Single replacements in a minibinder against a DUF47 family protein

The target is a DUF47 family protein from Candidatus Methanomethylicales, and the sequence used here may represent one domain of it. The site consists mainly of the target's N-terminal segment, which includes a short strand, and a loop leading into a helix farther along the chain. Both regions mix hydrophobic and positively charged side chains.

Target sequence: MWRRLASLPFRGTSEKLREHQSLVLKSVELLGELVSACRMGDWAQVRSTAERIAALEREADEVKRGIEINLYKGTLFVGLKEDFLRLAEALDAISDRAKDASRIISSREPRQGELQAFFQDCPNVERLIAGTIEIVRDLEGAVGLLDKDSKEAIAAAHRVEKTEERLDEIKLDILMQLSRHESEFSTLTYLQLRDFILMVDAIADAAEDGSDVLTAMILKATF

The starting design is a 65-residue minibinder with this sequence: MTLEEAARAFLREVLREQGLDEYDPDDDFSVELIGPERLPDGRLRARAIFYPDPDDGVIILERED

In silico complex, binder last:
Amino acid sequence: MWRRLASLPFRGTSEKLREHQSLVLKSVELLGELVSACRMGDWAQVRSTAERIAALEREADEVKRGIEINLYKGTLFVGLKEDFLRLAEALDAISDRAKDASRIISSREPRQGELQAFFQDCPNVERLIAGTIEIVRDLEGAVGLLDKDSKEAIAAAHRVEKTEERLDEIKLDILMQLSRHESEFSTLTYLQLRDFILMVDAIADAAEDGSDVLTAMILKATF
Amino acid sequence: MTLEEAARAFLREVLREQGLDEYDPDDDFSVELIGPERLPDGRLRARAIFYPDPDDGVIILERED
Repeated sequence: MWRRLASLPFRGTSEKLREHQSLVLKSVELLGELVSACRMGDWAQVRSTAERIAALEREADEVKRGIEINLYKGTLFVGLKEDFLRLAEALDAISDRAKDASRIISSREPRQGELQAFFQDCPNVERLIAGTIEIVRDLEGAVGLLDKDSKEAIAAAHRVEKTEERLDEIKLDILMQLSRHESEFSTLTYLQLRDFILMVDAIADAAEDGSDVLTAMILKATF
Repeated sequence: MTLEEAARAFLREVLREQGLDEYDPDDDFSVELIGPERLPDGRLRARAIFYPDPDDGVIILERED
């Protein structure tokens, strides 16, 4: 009995998509190292990790441009190509926001001990980062299932949505804790922390956007 | 029916399901056949890789007995 294994909008789609996904995921994983460096007060490591995240984002952008160039060739698979473009844009937004978050926190060294104390006293920052890594892994797993198991891909997309809801609550708790202790920070450090937390949350928003695209791709195949 | 002929017949159904039925499996696609090969459990597997254009995409079909 014959079955279709894959319909790919260009040759090497799976390899290029896996390469892009790997770079995007690594950029988000390095936010965990960045937060650990902040907790230890190691600003040389904060700056070097932020530089690595920016380098990964540049590489991911190059891979995405390669995908785009191939998708503009030919006339077959027009609808699938459009869907892959939207998906690639959502994935690229993840690494872009990881870079922006890293630049927010590395843009200045706060007064001695301020960030260290906050990250040590607020375990929800680490929970936010771990959940952000988890949501990106779930999205990328769902993408890898598109041509293999669409039912499981939808299940993974639902986990992305559930994780985003949980992360939004963690974000709100962090912001409330930050507000209750604002007198313990300089104004610039308070804004730096708030902007960092909001940008990390924006990564989860981009992952949810990607899950919406992926769900739409699967629903079009069923109609 | 040859392996290629069977694969092209199935490609016609795949194209219909994907809304690509204006394309002709015989005229618009080249094919690369892989196998048949014997798997460790004794089954035979064959693949047909269809190329509408070197840079436009691929459709990969597989048969196992």

At the start, the binder's fourth strand pairs with the target's N-terminal strand through backbone hydrogen bonds from binder Val58, Ile60 and Glu62. The binder's first helix lies against target Trp2, Arg3 and Arg4, while its loops and third strand reach the region of target Leu76 and Phe77. Each trial makes one replacement in the binder and is compared with the running best. All structures and outcomes described here come from computational prediction, and none has been measured in an experiment.

Trial 1 changes Gly57 to Val in the fourth strand, and predicted affinity decreases. The glycine only grazes target Leu8 through Arg11 and Phe77. The valine variant cannot be placed reliably on the target, so its contacts offer no explanation, although a branched side chain may be hard to accommodate in this particular sequence. The starting design remains the running best.

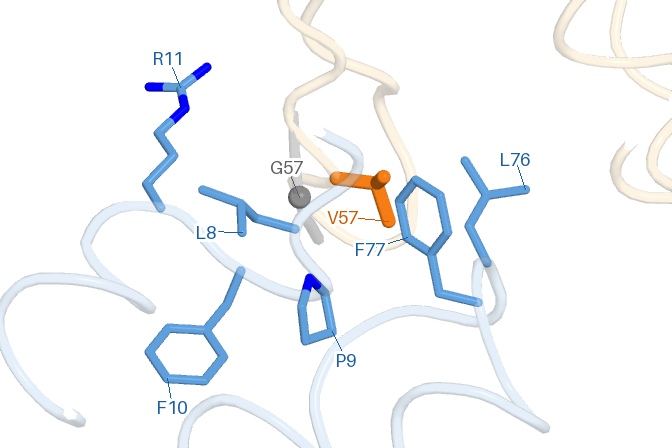
Gly57 to Val, overlaid on the earlier design's pose, with the old residue in gray, the new side chain in orange and target Leu8 through Arg11, Leu76 and Phe77 in blue. These views use one predicted model apiece and draw its polar contacts as dashes; the text follows the consensus of the predictions, so the two can differ.

Trial 2 changes Pro52 to His in the third strand, and predicted affinity increases. Both residues rest against target Leu76, so the contacts do not account for the gain. One possibility is that histidine suits the strand better, since it restores the backbone NH and the flexibility that proline lacks. His52 is carried forward.

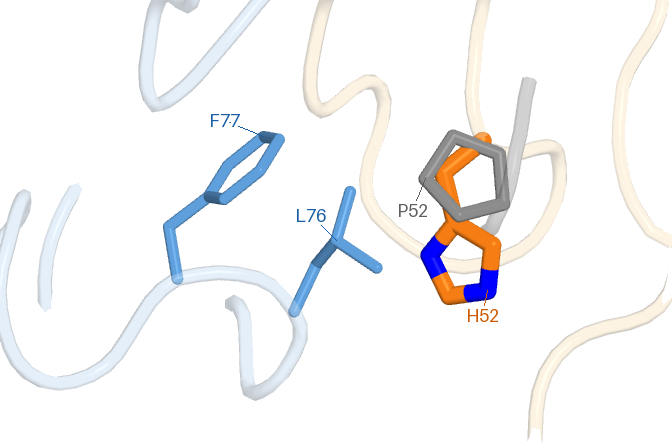
Pro52 to His, shown with target Leu76 and Phe77.

In trial 3, Asp21 to Pro leaves predicted affinity about the same. Neither residue at this loop position keeps a lasting contact with the target, which may be why losing the charge and stiffening the backbone matter little. Binder Val58 gains contact with target Phe10, but the replacement is not kept.

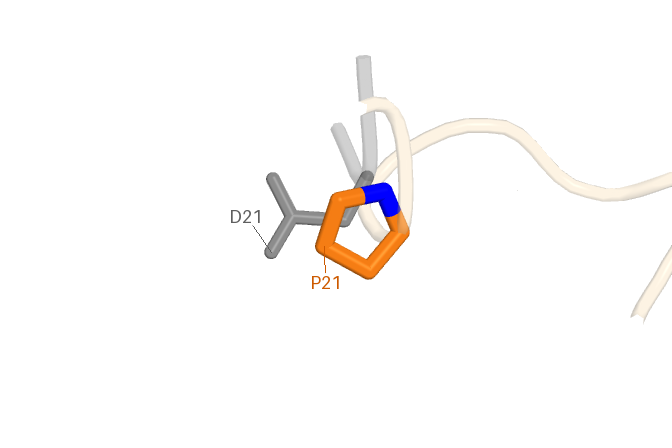
Asp21 to Pro, with no target residue near enough to be drawn.

Trial 4 tests Leu3 to Gln in the first helix, with no appreciable change in predicted affinity. Glutamine lies against target Trp2 as leucine does, suggesting that this contact tolerates a polar side chain. Salt bridges appear from binder Glu32 and Asp55 to target Arg11 and Lys73, respectively, while binder His52 loses contact with target Leu76. Leu3 stays.

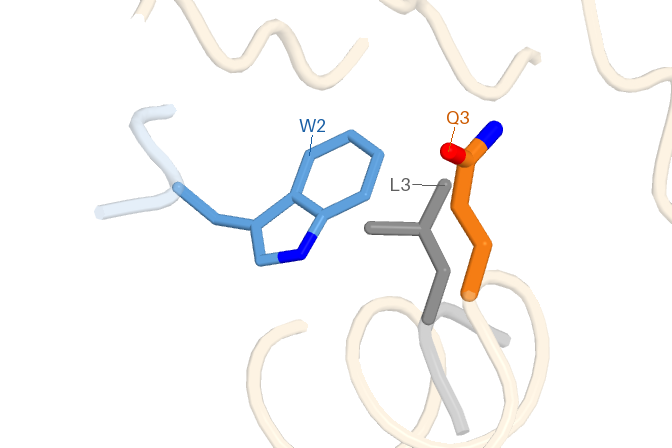
Leu3 to Gln, shown with target Trp2.

With Tyr51 to Gln in trial 5, predicted affinity holds roughly steady. This third-strand tyrosine packs against target Arg11, whereas glutamine forms a hydrogen bond to it, so one interaction plausibly stands in for the other. Binder Glu32 again gains a salt bridge to target Arg11, and binder His52 again parts from target Leu76. The running best keeps Tyr51.

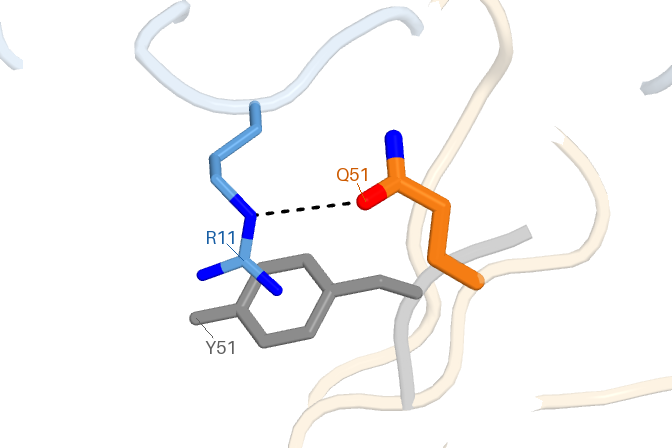
Tyr51 to Gln, shown with target Arg11.

Trial 6 changes Ala46 to Tyr, also in the third strand, and predicted affinity is essentially unchanged. Despite its size, tyrosine only brushes target Trp2, just as alanine does, so the ring appears to add little buried surface. A new hydrogen bond from binder Arg47 to the backbone of target Lys148 brings no evident benefit, and Ala46 is retained.

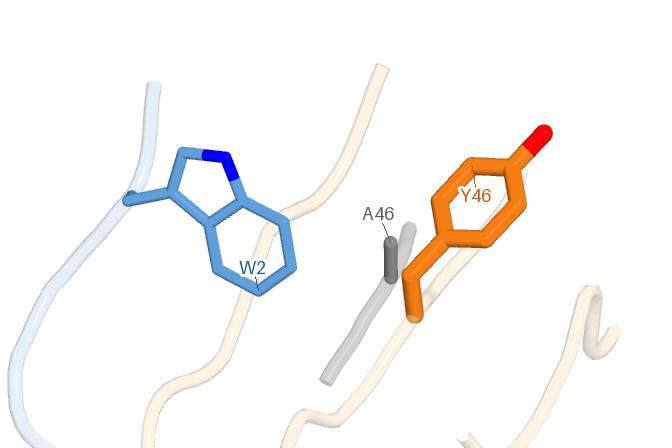
Ala46 to Tyr, shown with target Trp2.

In trial 7, Gly57 to Trp decreases predicted affinity. Where glycine makes only glancing contact, tryptophan presses against target Ser7, Leu8, Pro9, Phe77 and Leu80. Binder Asp55 gains a salt bridge to target Lys81 and binder Asp56 pairs with the backbone of target Phe10, while binder Gln18 loses its hydrogen bond to target Ser7. Broader contact is no advantage here, perhaps because fitting the bulky indole strains its surroundings. The replacement is dropped.

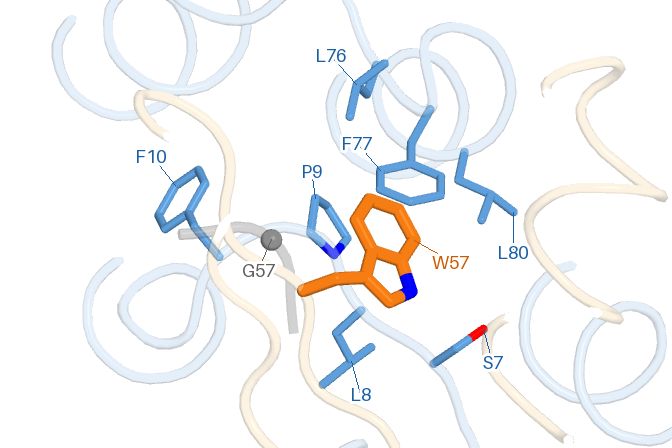
Gly57 to Trp, shown with target Ser7 through Phe10, Leu76, Phe77 and Leu80.

Trial 8 changes Ile59 to Tyr, and predicted affinity decreases sharply. The isoleucine sits within the pairing strand and touches target Arg4 and Phe77, linking the two parts of the site. No dependable binding arrangement emerges with tyrosine, whose longer, polar-tipped ring may not fit a space suited to a compact aliphatic group. Ile59 stays.

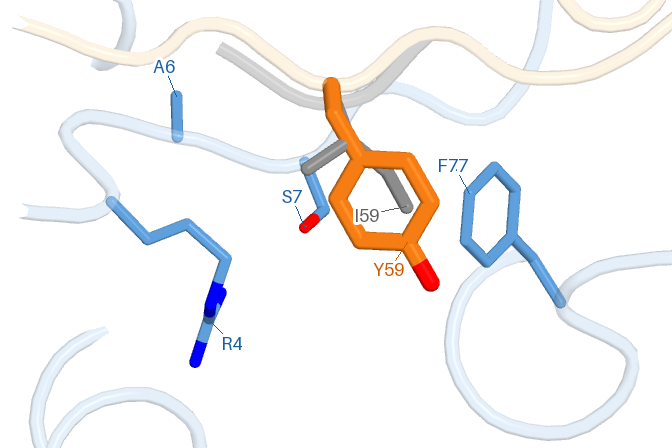
Ile59 to Tyr, shown with target Arg4, Ala6, Ser7 and Phe77.

Arg63 to Phe, in trial 9, makes little difference to predicted affinity. Near the end of the fourth strand, either side chain lies against target Met1 and Trp2, which suggests that the charge is dispensable. Binder Glu64 adds a backbone hydrogen bond with target Met1, but the running best is unchanged.

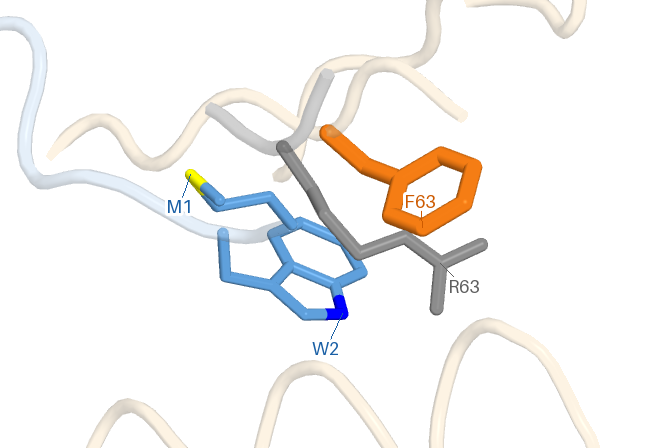
Arg63 to Phe, shown with target Met1 and Trp2.

Trial 10 tests Leu61 to Glu in the same strand, and a large decrease in predicted affinity follows. Leucine packs against target Trp2 and Arg4, while the glutamate variant has no well-defined position on the target. Although an acid might pair with the arginine, the likely cost of putting a charge in place of hydrophobic packing appears to dominate. Leu61 is retained.

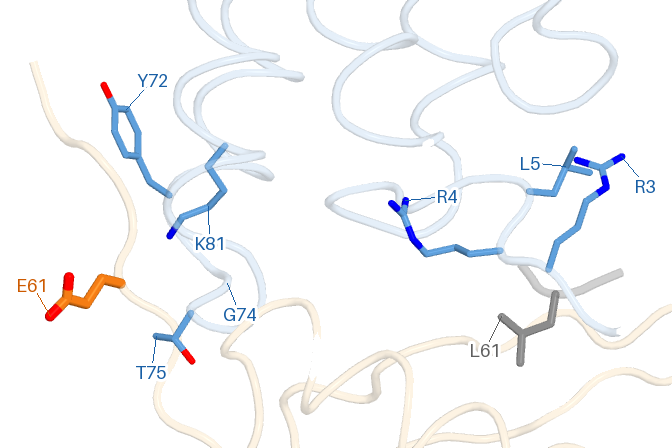
Leu61 to Glu, overlaid on the earlier design's pose, with target residues including Arg3, Arg4, Leu5, Tyr72 and Lys81.

In trial 11, Asp55 to Glu decreases predicted affinity. The aspartate, at the start of the fourth strand, skims target Phe10, Lys73 and Gly74, and the longer glutamate reaches that lysine to pack against it and form a salt bridge. Elsewhere, binder Arg47 and Val58 gain contacts, while binder Gln18 loses its hydrogen bond to target Ser7. These mixed changes do not clearly explain the decrease, and Asp55 stays.

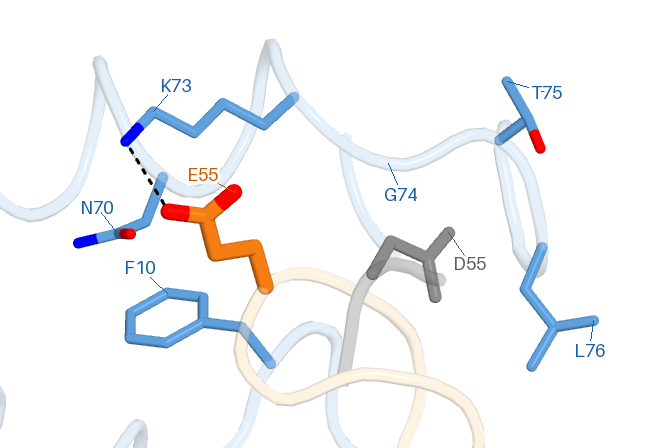
Asp55 to Glu, shown with target Phe10, Asn70 and Lys73 through Leu76.

Trial 12 changes Ala48 to Trp in the third strand, and predicted affinity decreases greatly. Alanine's methyl group already meets target Trp2, and the variant yields no trustworthy model of the complex. A second indole probably crowds the space that the target's own tryptophan occupies. The replacement is discarded.

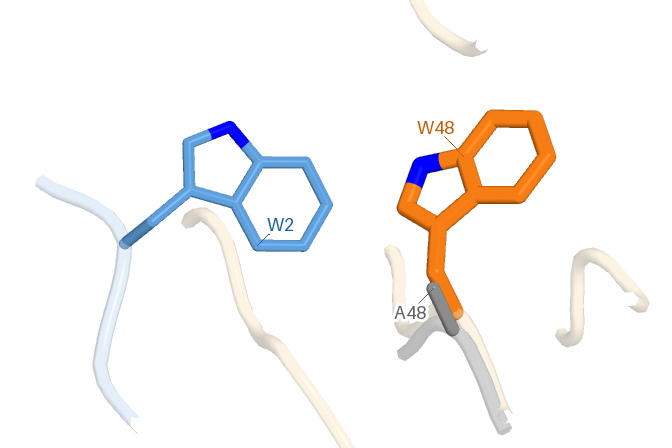
Ala48 to Trp, overlaid on the earlier design's pose, with target Trp2.

With Phe29 to Tyr in trial 13, predicted affinity decreases steeply. This loop phenylalanine contacts target Leu76, and the placement of the variant is uncertain. Because the only addition is a hydroxyl, a reasonable inference is that the ring tip lies in a tight or nonpolar environment. Phe29 is kept.

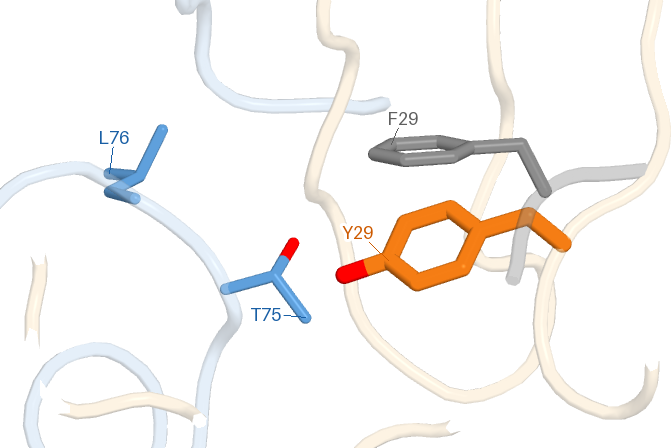
Phe29 to Tyr, shown with target Thr75 and Leu76.

Trial 14, Asp56 to Phe, produces a large decrease in predicted affinity. The aspartate makes only light contact with target Pro9, Phe10 and Arg11, and the variant cannot be positioned with confidence. Such faint contacts do not explain the size of the effect, although the small polar residue may help shape the start of the fourth strand. Asp56 remains.

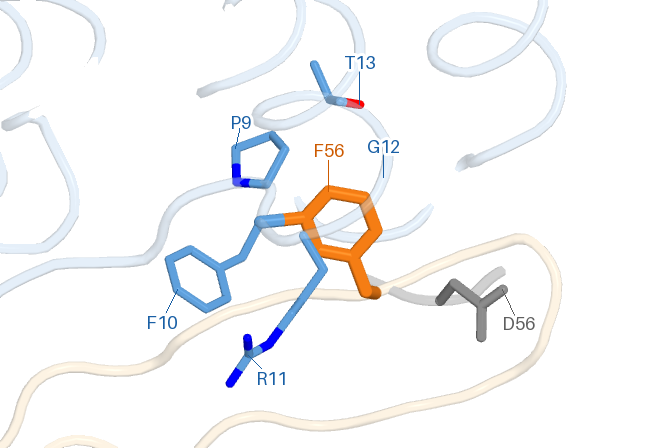
Asp56 to Phe, shown with target Pro9 through Thr13.

Trial 15 changes Tyr51 to Asp, and predicted affinity decreases strongly. Tyrosine lies against target Arg11, yet offering that arginine an opposite charge gives no reliable complex. Since glutamine is tolerated here, loss of the ring alone is an unlikely cause. Aspartate's short reach, its charge or its poor fit to strand geometry may be responsible. Tyr51 is retained.

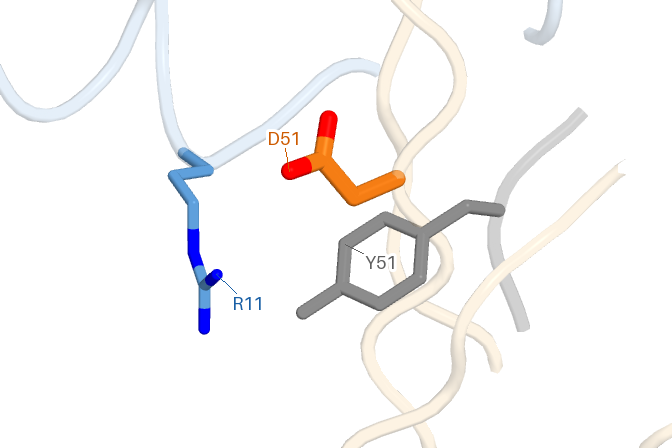
Tyr51 to Asp, shown with target Arg11.

In trial 16, Asp55 to Gln leaves predicted affinity much as it was. Marginal contacts with target Phe10, Lys73 and Gly74 give way to equally marginal ones with target Pro9, Phe10 and Asn70. Taken with the glutamate result, this suggests that the position does not need a negative charge in this design and that added length alone is harmless. The replacement is not adopted.

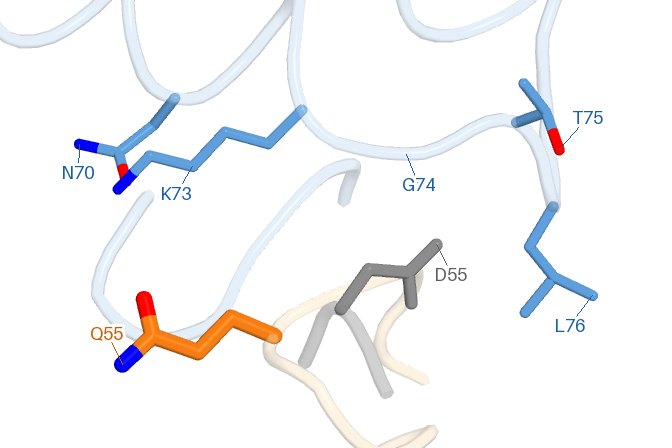
Asp55 to Gln, shown with target Asn70 and Lys73 through Leu76.

Trial 17 tests Phe10 to Asp in the binder's first helix, and predicted affinity stays about level. The phenylalanine packs against target Trp2 and Arg3, whereas aspartate touches the tryptophan and forms a hydrogen bond to its backbone. Binder Glu32, Ala46 and Leu61 gain contacts, while binder Glu62 loses its salt bridge to target Arg3 and binder His52 leaves target Leu76. The gains and losses may offset each other, and the binder keeps Phe10.

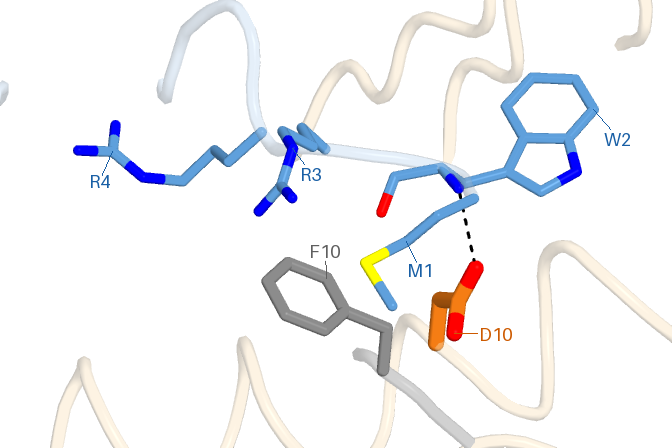
Binder Phe10 to Asp, shown with target Met1 through Arg4.

Trial 18 changes Gly57 to Val in the running best, which carries His52, and predicted affinity increases greatly. In place of glycine's glancing contacts, valine settles against target Phe77, and the binder shifts on the target. Binder Val14 and Leu15 now also meet that ring, and binder Phe10 reaches target Arg4. Binder Ala7 and Ala48 lose contact with target Trp2, and the bond from binder Gln18 to target Ser7 disappears.

The gain plausibly comes from a hydrophobic cluster closing around target Phe77. The same replacement decreases predicted affinity in trial 1, where the only sequence difference is Pro52, so its effect depends on position 52. Removing the proline may allow the shift that accommodates valine, without making tryptophan a good fit. Val57 is carried forward.

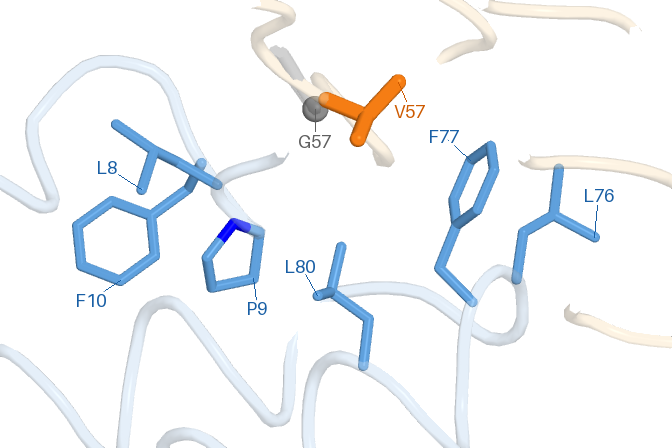
Gly57 to Val, shown with target Leu8, Pro9, Phe10, Leu76, Phe77 and Leu80.

The best design overall combines Pro52 to His with Gly57 to Val. Its predicted affinity is far higher than that of the starting design, and its interface is modelled with confidence.

Final sequence: MTLEEAARAFLREVLREQGLDEYDPDDDFSVELIGPERLPDGRLRARAIFYHDPDDVVIILERED

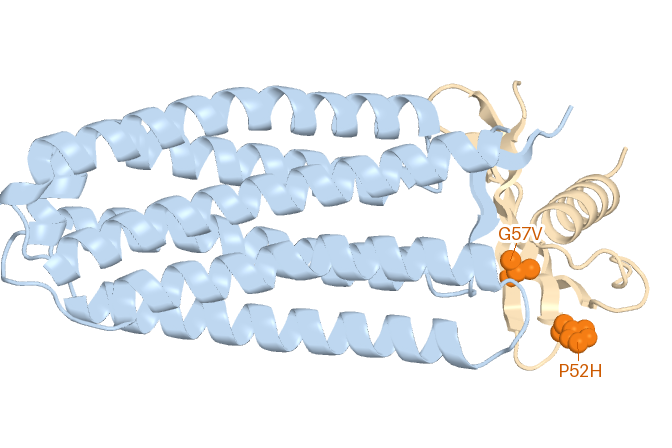
The whole final complex, with the target in pale blue, the binder in pale orange and the replaced side chains, His52 and Val57, as orange spheres.

For this target, the predictions favor a binder that pairs with the N-terminal strand, here through binder Val58, Ile60 and Glu62, and supplies hydrophobic surfaces for the nearby aromatic rings. In the final model, target Phe77 is surrounded by binder Leu11, Val14, Leu15, Leu20, Phe29 and Val57, and target Trp2 is covered by residues including binder Phe10, Ala46 and Leu61. Salt bridges from binder Glu17, Glu32, Asp55, Asp56 and Glu62 complement the target's basic residues, although adding a salt bridge does not reliably increase predicted affinity.

The favored binder side chains are valine at 57 together with histidine at 52, aliphatic residues at 59 and 61, a small residue at 48, phenylalanine at 29, aspartate at 56, and tyrosine or glutamine at 51. Positions 3, 10, 21, 46 and 63 each tolerate the replacement tried, though all these tests were made with Gly57 in place. The predictions argue against large aromatics at 48, 56, 57 and 59, against tyrosine at 29, aspartate at 51 and glutamate at 55 or 61, and against valine at 57 while proline remains at 52.